A lysine stands on a short helix of the target, a VapC family toxin from a type II toxin-antitoxin system in Phyllobacteriaceae. Its long, positively charged side chain has leucines and a proline for neighbours, with a loop running alongside.

The target sequence: MKGFLVDTSVLSQIAPGRVSDAAAQWFRDNDGSLYLPVVALSEIRQGVARLERMGASRKAETLSLWFEETMAAFSDFLVPISARIALEAGALSDRANAIGKNPGYADILIAATALVSEMPVATRNLRHFKPLGIACLDPLSNVS

The starting nanobody: EVQLVESGGGLVQAGGSLRLSCVASGITIEDDSMAWYRQPPGNERDWVATIVEEHTNYADSVKGRFTVSRDNAKNTLYLQMNSLEPEDTATYYCWDGDSNIWGQGTLVTVSS

The predicted pose of the binder on its target:
């Protein structure tokens, strides 16, 4: 199995101040098989920028340092948006609209990345990806 | 006990067909994200096909030849494999994403 495409909702489970022991174990158990869509980088950077704007400078610095370390650790496992992924995102967006759903475009791009990369999405938000026909799991939903 | 049990593997000549079954017990698969994977000898496990609700997706290497389906009344996932090629030789695994459970696999051997 090539691995799992990890979205921001799962990656955030090992971010500073919210480390889940179960999530940390899942990341260790799947070391070398976890991929990040570049859209997740954008979402995390937005979080850092929001903290800076709100004046939470210490929290922003802590998150930013963690993010830099995370990007370095995943440097060979970042999945960019190719032309093929962009085309697939257009098709998936139309499929969602046709069934009355209006997912955020970040989720559309993650779904398209997963489809082209032939990996399931690891997400805390299964309801965002199931209607798009994307294989997905919540690594923390059924951890006992 | 939650289990996925694959069956239907075997030896088949190139150009032939096989239908794999994956029977689930202890869970209901109707609304689950389900997939088929395969592991060629000496290689990593590769994605083959996914079914979620009514939506199906296929790896490029099998598109047009393989069809994934499920029968909710029998709690069973299927993989219809047509126009088989020697490169399709692998152990085929059923996966339920919602429960993150794998079957033990069924071996498919395609001879030339």
């Amino acid at each position: 199995m090539k691995g799992f495409l990890v979205d921001t909702s799962v990656l955030s489970q090992i971010a500073p101040g919210r480390v889940s022991d179960a999530a940390a174990q899942w990341f260790r158990d799947n070391d070398g098989s976890l991929y990040l869509p570049v859209v997740a980088l954008s979402e995390i950077r937005q979080g850092v920028a929001r903290l800076e704007r709100m004046g939470a400078s210490r929290k922003a610095e802590t998150l930013s340092l963690w993010f830099e370390e995370t990007m370095a650790a995943f440097s060979d496992f970042l999945v960019p948006i190719s032309a093929r992924i962009a085309l697939e995102a257009g098709a998936l967006s139309d499929r969602a609209n046709a069934i009355g759903k209006n997912p955020g475009y970040a989720d559309i791009l993650i779904a398209a990345t997963a489809l082209v990369s032939e990996m399931p999405v690891a997400t805390r938000n299964l309801r965002h990806f199931k209607p798009l026909g994307i294989a997905c799991l919540d690594p923390l939903s059924n951890v006992s | 006990e939650v289990q996925l049990v694959e069956s239907g593997g075997g030896l088949v000549q190139a150009g032939g067909s096989l239908r794999l079954s994956c029977v689930a017990s202890g869970i209901t698969i109707e609304d689950d994200s389900m997939a088929w994977y395969r592991q060629p000898p000496g290689n990593e496990r590769d994605w083959v096909a996914t079914i979620v609700e009514e939506h199906t997706n296929y790896a490029d290497s099998v598109k047009g030849r393989f069809t994934v389906s499920r029968d909710n009344a029998k709690n069973t996932l299927y993989l219809q494999m047509n126009s088989l090629e020697p490169e399709d030789t692998a152990t085929y695994y059923c996966w339920d994403g919602d429960s993150n459970i794998w079957g033990q696999g069924t071996l498919v051997t395609v001879s030339s």

Residues are numbered sequentially along each chain, without an antibody numbering scheme. Every structure and outcome here is computed, with no binding measurements behind it. Each trial edits the best design so far, called the parent. The first parent has no reliably modelled position on the target.

## Trial 1: N57H

What does histidine do in place of the binder's N57, in CDR2?

Prediction: N57H is expected to give a weaker binder. Neither version settles convincingly on the target, so there are no contacts to explain the difference. The parent stays.

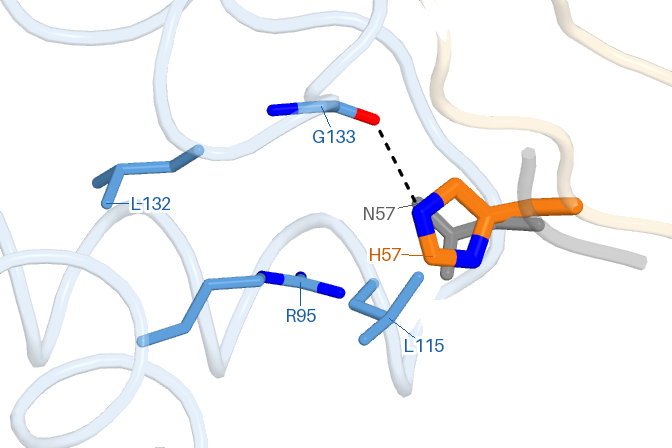
N57H near target residues R95, L115, L132 and G133, with the old side chain gray, the new one orange and the target's residues blue. These views use one predicted model apiece and draw its polar contacts as dashes; the text goes by what most predictions agree on, which may be fewer bonds.

## Trial 2: H55F

How does phenylalanine compare with histidine at position 55 of CDR2?

Prediction: With H55F, the modelled interaction gets stronger. A credible complex now appears, with F55 resting against the target's R95, P131 and G133. A nonpolar ring probably suits the proline and the hydrocarbon stem of the arginine better than polar histidine does. H55F is carried forward.

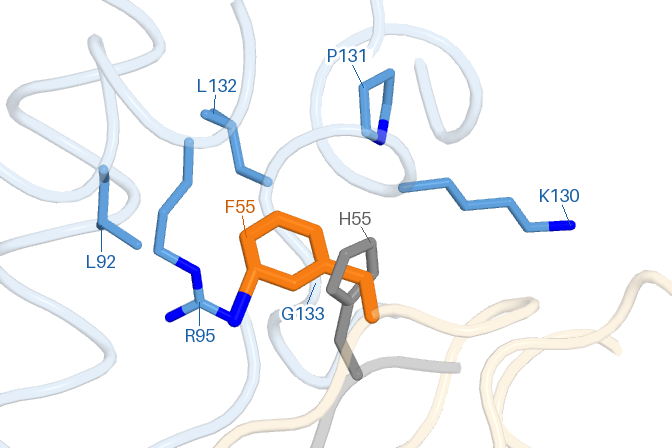
H55F with target residues R95, P131 and G133.

## Trial 3: W95Y

Can tyrosine stand in for the binder's W95, in CDR3?

Prediction: W95Y is a predicted loss. The tryptophan lies across the target's P120, A135 and L137, whereas the tyrosine variant has no dependable placement. This greasy patch may need the broader double ring. W95 stays.

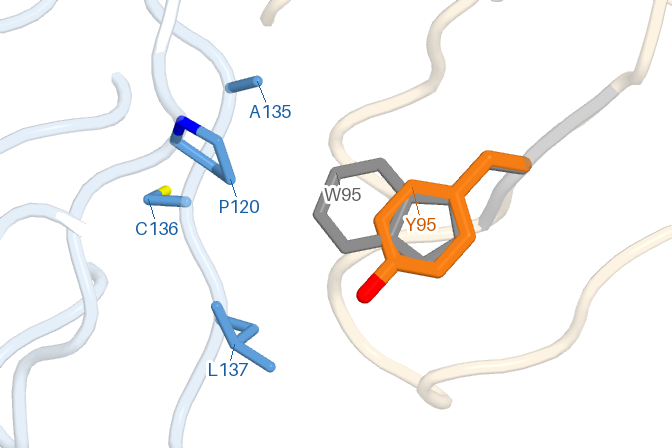
W95Y, laid onto the parent's pose, with target residues P120, A135 and L137.

## Trial 4: D98N

What happens when CDR3's D98 trades its charge for a neutral amide?

Prediction: D98N leaves the modelled binding about the same. D98 forms a salt bridge with the target's K130 and leans on L126, while N98 only grazes L126 and S141. Elsewhere, the binder's S33 gains contact with A135 and C136, and its R45 leaves the target's M1. These changes may offset one another. The parent is kept.

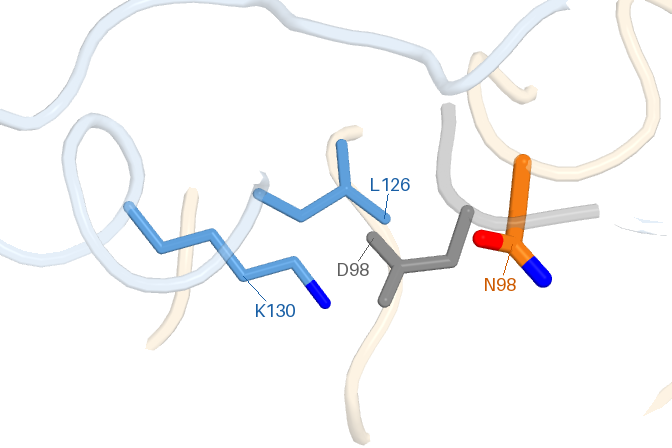
D98N with target residues L126 and K130.

## Trial 5: V52G

What follows from removing the side chain of V52 in CDR2?

Prediction: V52G is predicted to strengthen binding greatly. Valine presses against the target's K130 and G133, which glycine hardly reaches, and the binder's F55 slips off P131 and G133. However, the binder's E53 now lies against K130 with a hydrogen bond between their backbones, and its S33 bonds to the backbone of I134. Removing the valine plausibly lets the chains come close enough to pair. V52G joins the parent.

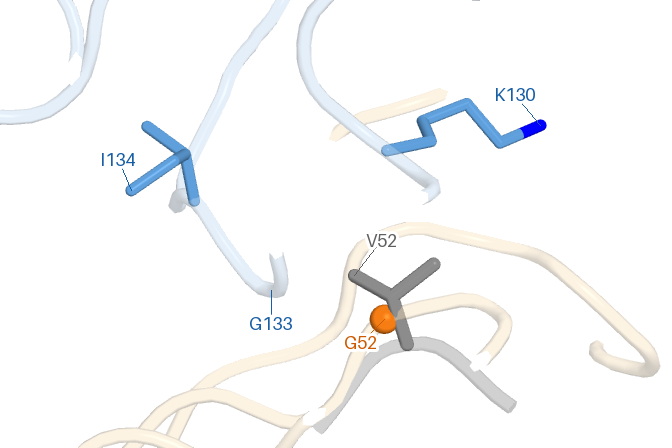
V52G with target residues K130, G133 and I134.

## Trial 6: D98Q

How does the longer, neutral glutamine fare at the binder's position 98?

Prediction: The modelled interaction gets weaker with D98Q. The salt bridge to the target's K130 becomes a hydrogen bond, although the binder's F55 gains a backbone bond to P131. Asparagine gave up the charge without penalty, so glutamine's extra length may matter. D98 remains.

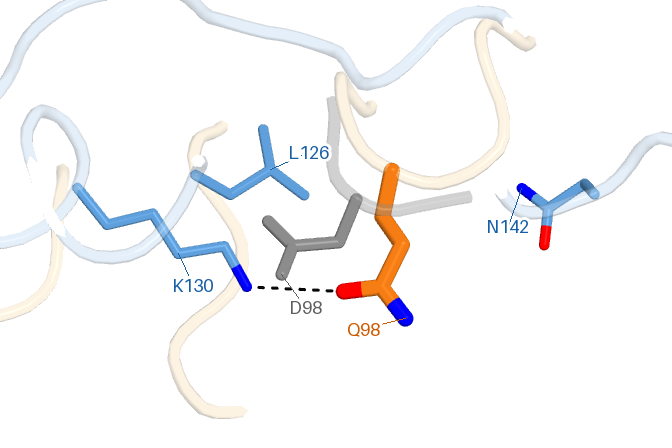
D98Q with target residues L126 and K130.

## Trial 7: S33A and E53G

What comes of shrinking both S33 in CDR1 and E53 in CDR2?

Prediction: Together, S33A and E53G make a predicted gain. Serine's hydrogen bonds to the target's backbone at I134 and C136 disappear, and alanine sits against K130 instead. G53 only brushes K130 and P131, losing the close contact and backbone bond that E53 had. Smaller residues may fit this surface more easily, but the lost contacts do not explain the gain, and neither edit can be credited alone. Both are carried forward.

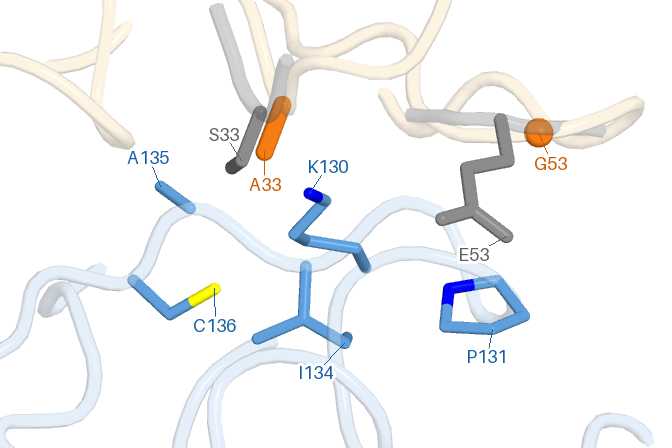
S33A and E53G with target residues K130, P131, I134 and C136.

## Trial 8: D98T

Does a short side chain with a hydroxyl suit the binder's position 98?

Prediction: D98T makes no appreciable difference to predicted binding. Threonine hydrogen-bonds to the target's K130, and the binder's D32 takes up a salt bridge with that lysine, perhaps compensating for the one lost. Short polar residues seem acceptable here. The parent keeps D98.

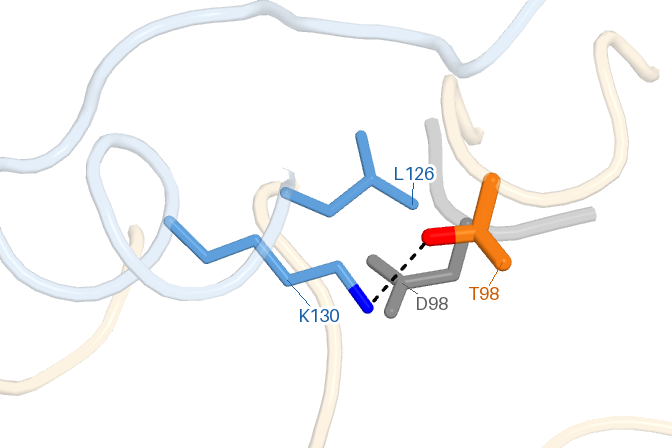
D98T with target residues L126 and K130.

## Trial 9: N57H and S99I

What does N57H in CDR2 do when paired with S99I in CDR3?

Prediction: The N57H and S99I pair is expected to weaken binding. N57 hydrogen-bonds to the target's R95 and to the backbone of L132 and G133. Histidine keeps the L132 bond and contact with L115, but drops the bonds to R95 and G133. S99 skims the target's V143, while isoleucine finds no lasting partner. The binder's F55 does gain L92. Histidine also fared worse alone, making it the likelier cause, though S99I may contribute. Neither is kept.

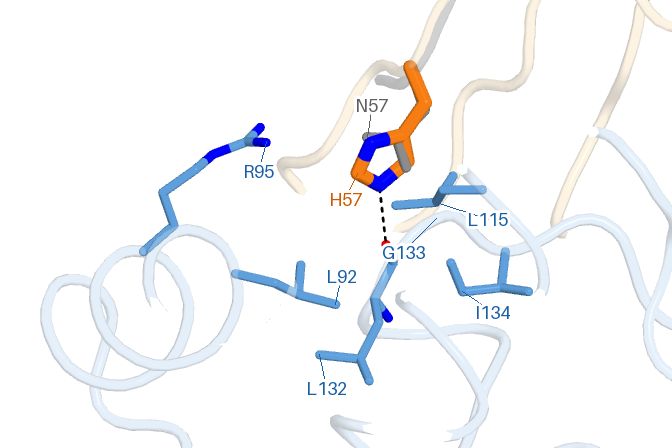
N57H with target residues R95, L115, L132 and G133.

## Trial 10: G52V and F55Y

What if CDR2 regains valine at 52 and takes tyrosine at 55?

Prediction: G52V with F55Y is a large predicted loss. In the parent, G52 lies lightly over the target's K130, P131 and G133, and F55 nestles among R95, A96, I99, P131 and L132. The variant cannot be placed with confidence. Valine may crowd the interface, in line with trial 5, and the tyrosine's share is unknown. The parent stands.

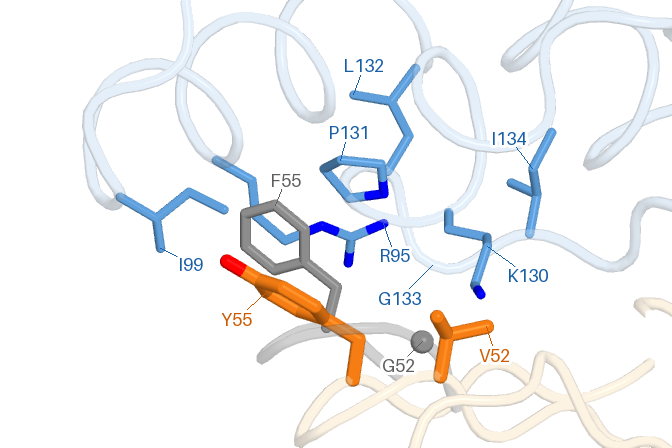
G52V and F55Y with target residues R95, I99, K130, P131, L132 and G133.

## Trial 11: F55H

How does the original histidine at 55 behave in the reshaped CDR2?

Prediction: F55H is expected to make a far weaker binder. Phenylalanine's contacts with the target's R95, A96, I99, P131 and L132 give way to an uncertain complex. As in trial 2, this largely nonpolar pocket appears to prefer a hydrophobic ring. F55 stays.

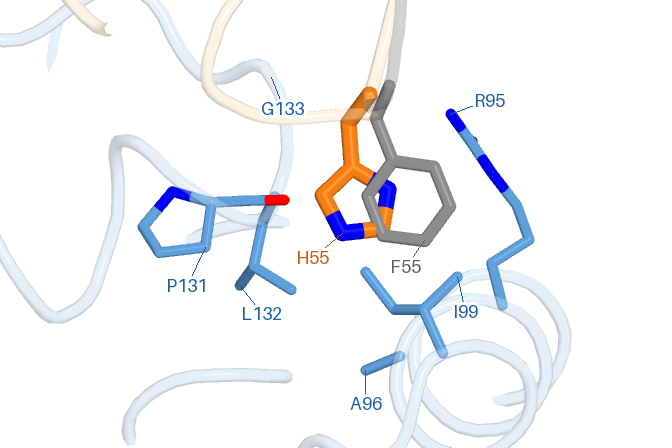
F55H, laid onto the parent's pose, with target residues R95, A96, I99, P131 and L132.

## Trial 12: M34I

What is the effect of swapping CDR1's M34 for branched isoleucine?

Prediction: M34I is predicted to strengthen binding. Neither side chain makes sustained contact with the target. Around the edit, the binder's D32 gains a salt bridge to the target's K130 as D31 loses a backbone hydrogen bond to it, and F55 reaches L92. The effect is presumably indirect, with the stiffer isoleucine adjusting how the loops sit. M34I is carried forward.

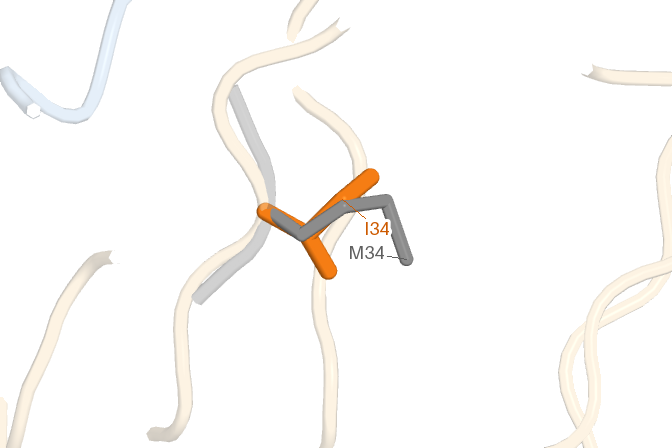
M34I, with no target residue close enough to be drawn.

## Trial 13: F55W

How does a larger ring fare at the binder's position 55?

Prediction: Under F55W, the modelled interaction gets weaker. Tryptophan holds on to the target's R95, I99 and L132 but loses L92 and A96, and the binder's W47 comes away from L115. The double ring is probably too bulky to seat as phenylalanine does. F55 is retained.

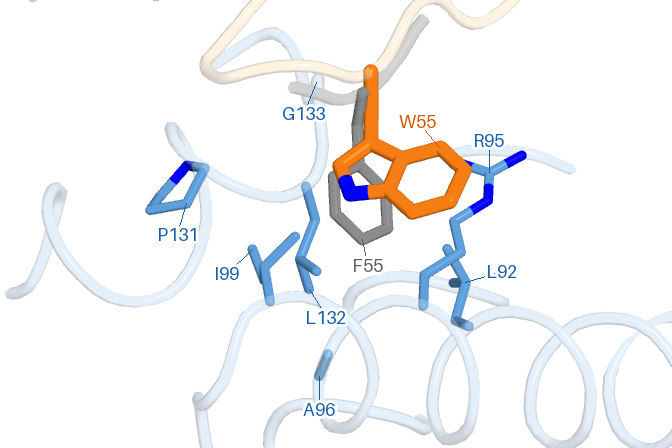
F55W with target residues L92, R95, A96, I99 and L132.

## Trial 14: T50R and A59I

What do two larger CDR2 side chains, from T50R and A59I, bring?

Prediction: The pair is predicted to weaken binding greatly. T50 fits against the target's G133, I134 and A135, whereas arginine merely grazes L115. A59's faint touch on E118 has no counterpart in isoleucine. The binder shifts, making some new contacts with A135 and E118 while its D32 and A33 lose K130. Arginine may be too long for the threonine's space, but the edits are not tested separately. Both are dropped.

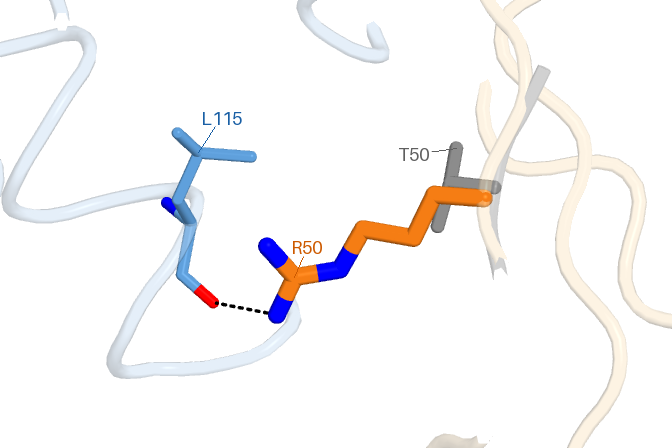
T50R near the target's L115, with the old binder laid onto the new pose.

## Trial 15: D31F

What happens with phenylalanine in place of D31 in CDR1?

Prediction: D31F brings a large predicted loss. Aspartate only just reaches the target's K130, phenylalanine finds no stable contact, and the binder changes position. Losing negative charge near the lysine might matter, but such a faint contact hardly explains the size of the effect. D31 stays.

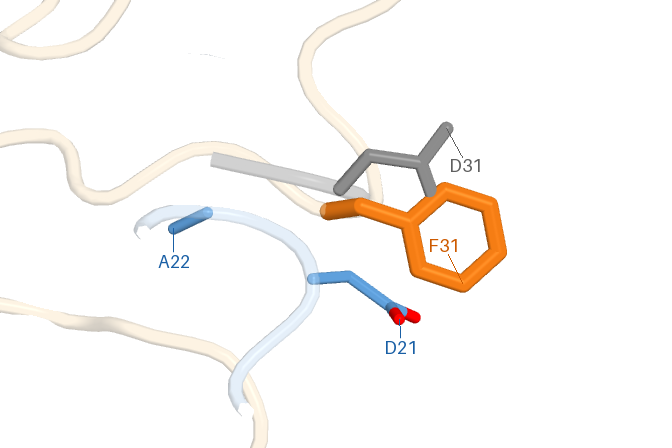
D31F near target residues D21 and A22, with the old binder laid onto the new pose.

## What the target wants

The best design is the one from trial 12, carrying S33A, M34I, V52G, E53G and H55F. It has a confidently modelled interface and is expected to be a far stronger binder than the starting nanobody.

Its sequence: EVQLVESGGGLVQAGGSLRLSCVASGITIEDDAIAWYRQPPGNERDWVATIGGEFTNYADSVKGRFTVSRDNAKNTLYLQMNSLEPEDTATYYCWDGDSNIWGQGTLVTVSS

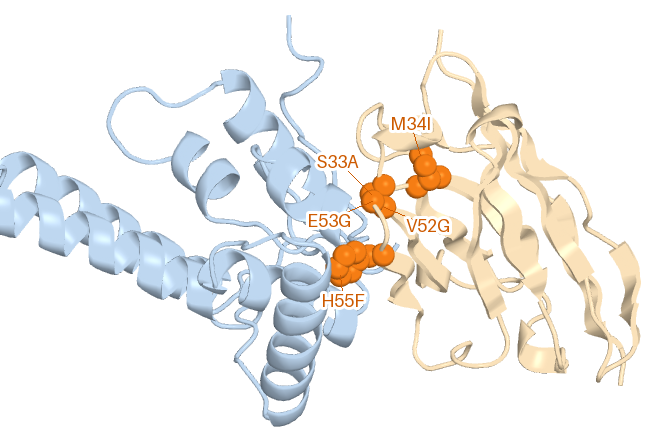
The final complex, with the target pale blue, the binder pale orange and the side chains that differ from the start as orange spheres.

The predictions favor hydrophobic rings of the right size at two places. The binder's F55 fills the pocket formed by the target's L92, R95, A96, I99 and L132, and its W95 covers P120, A135, C136 and L137.

Along the target's stretch from K130 to A135, they favor compact binder residues: glycine at 52, alanine at 33 together with glycine at 53, and threonine at 50. The binder's N57 supplies hydrogen bonds to R95 and the target backbone, and I34 appears to help from behind the interface.

The target's K130 pairs with the binder's D32 and D98, although asparagine or threonine at 98 did about as well in earlier parents. The framework adds contacts that no trial edits: W47 against the target's L115 and E118, D60 in a salt bridge with R84, and Y37, R45 and W102 at M1.

The predictions disfavor histidine or tryptophan at the binder's position 55, histidine at 57, tyrosine at 95, glutamine at 98, phenylalanine at 31, valine at 52, and enlarging 50 and 59 together.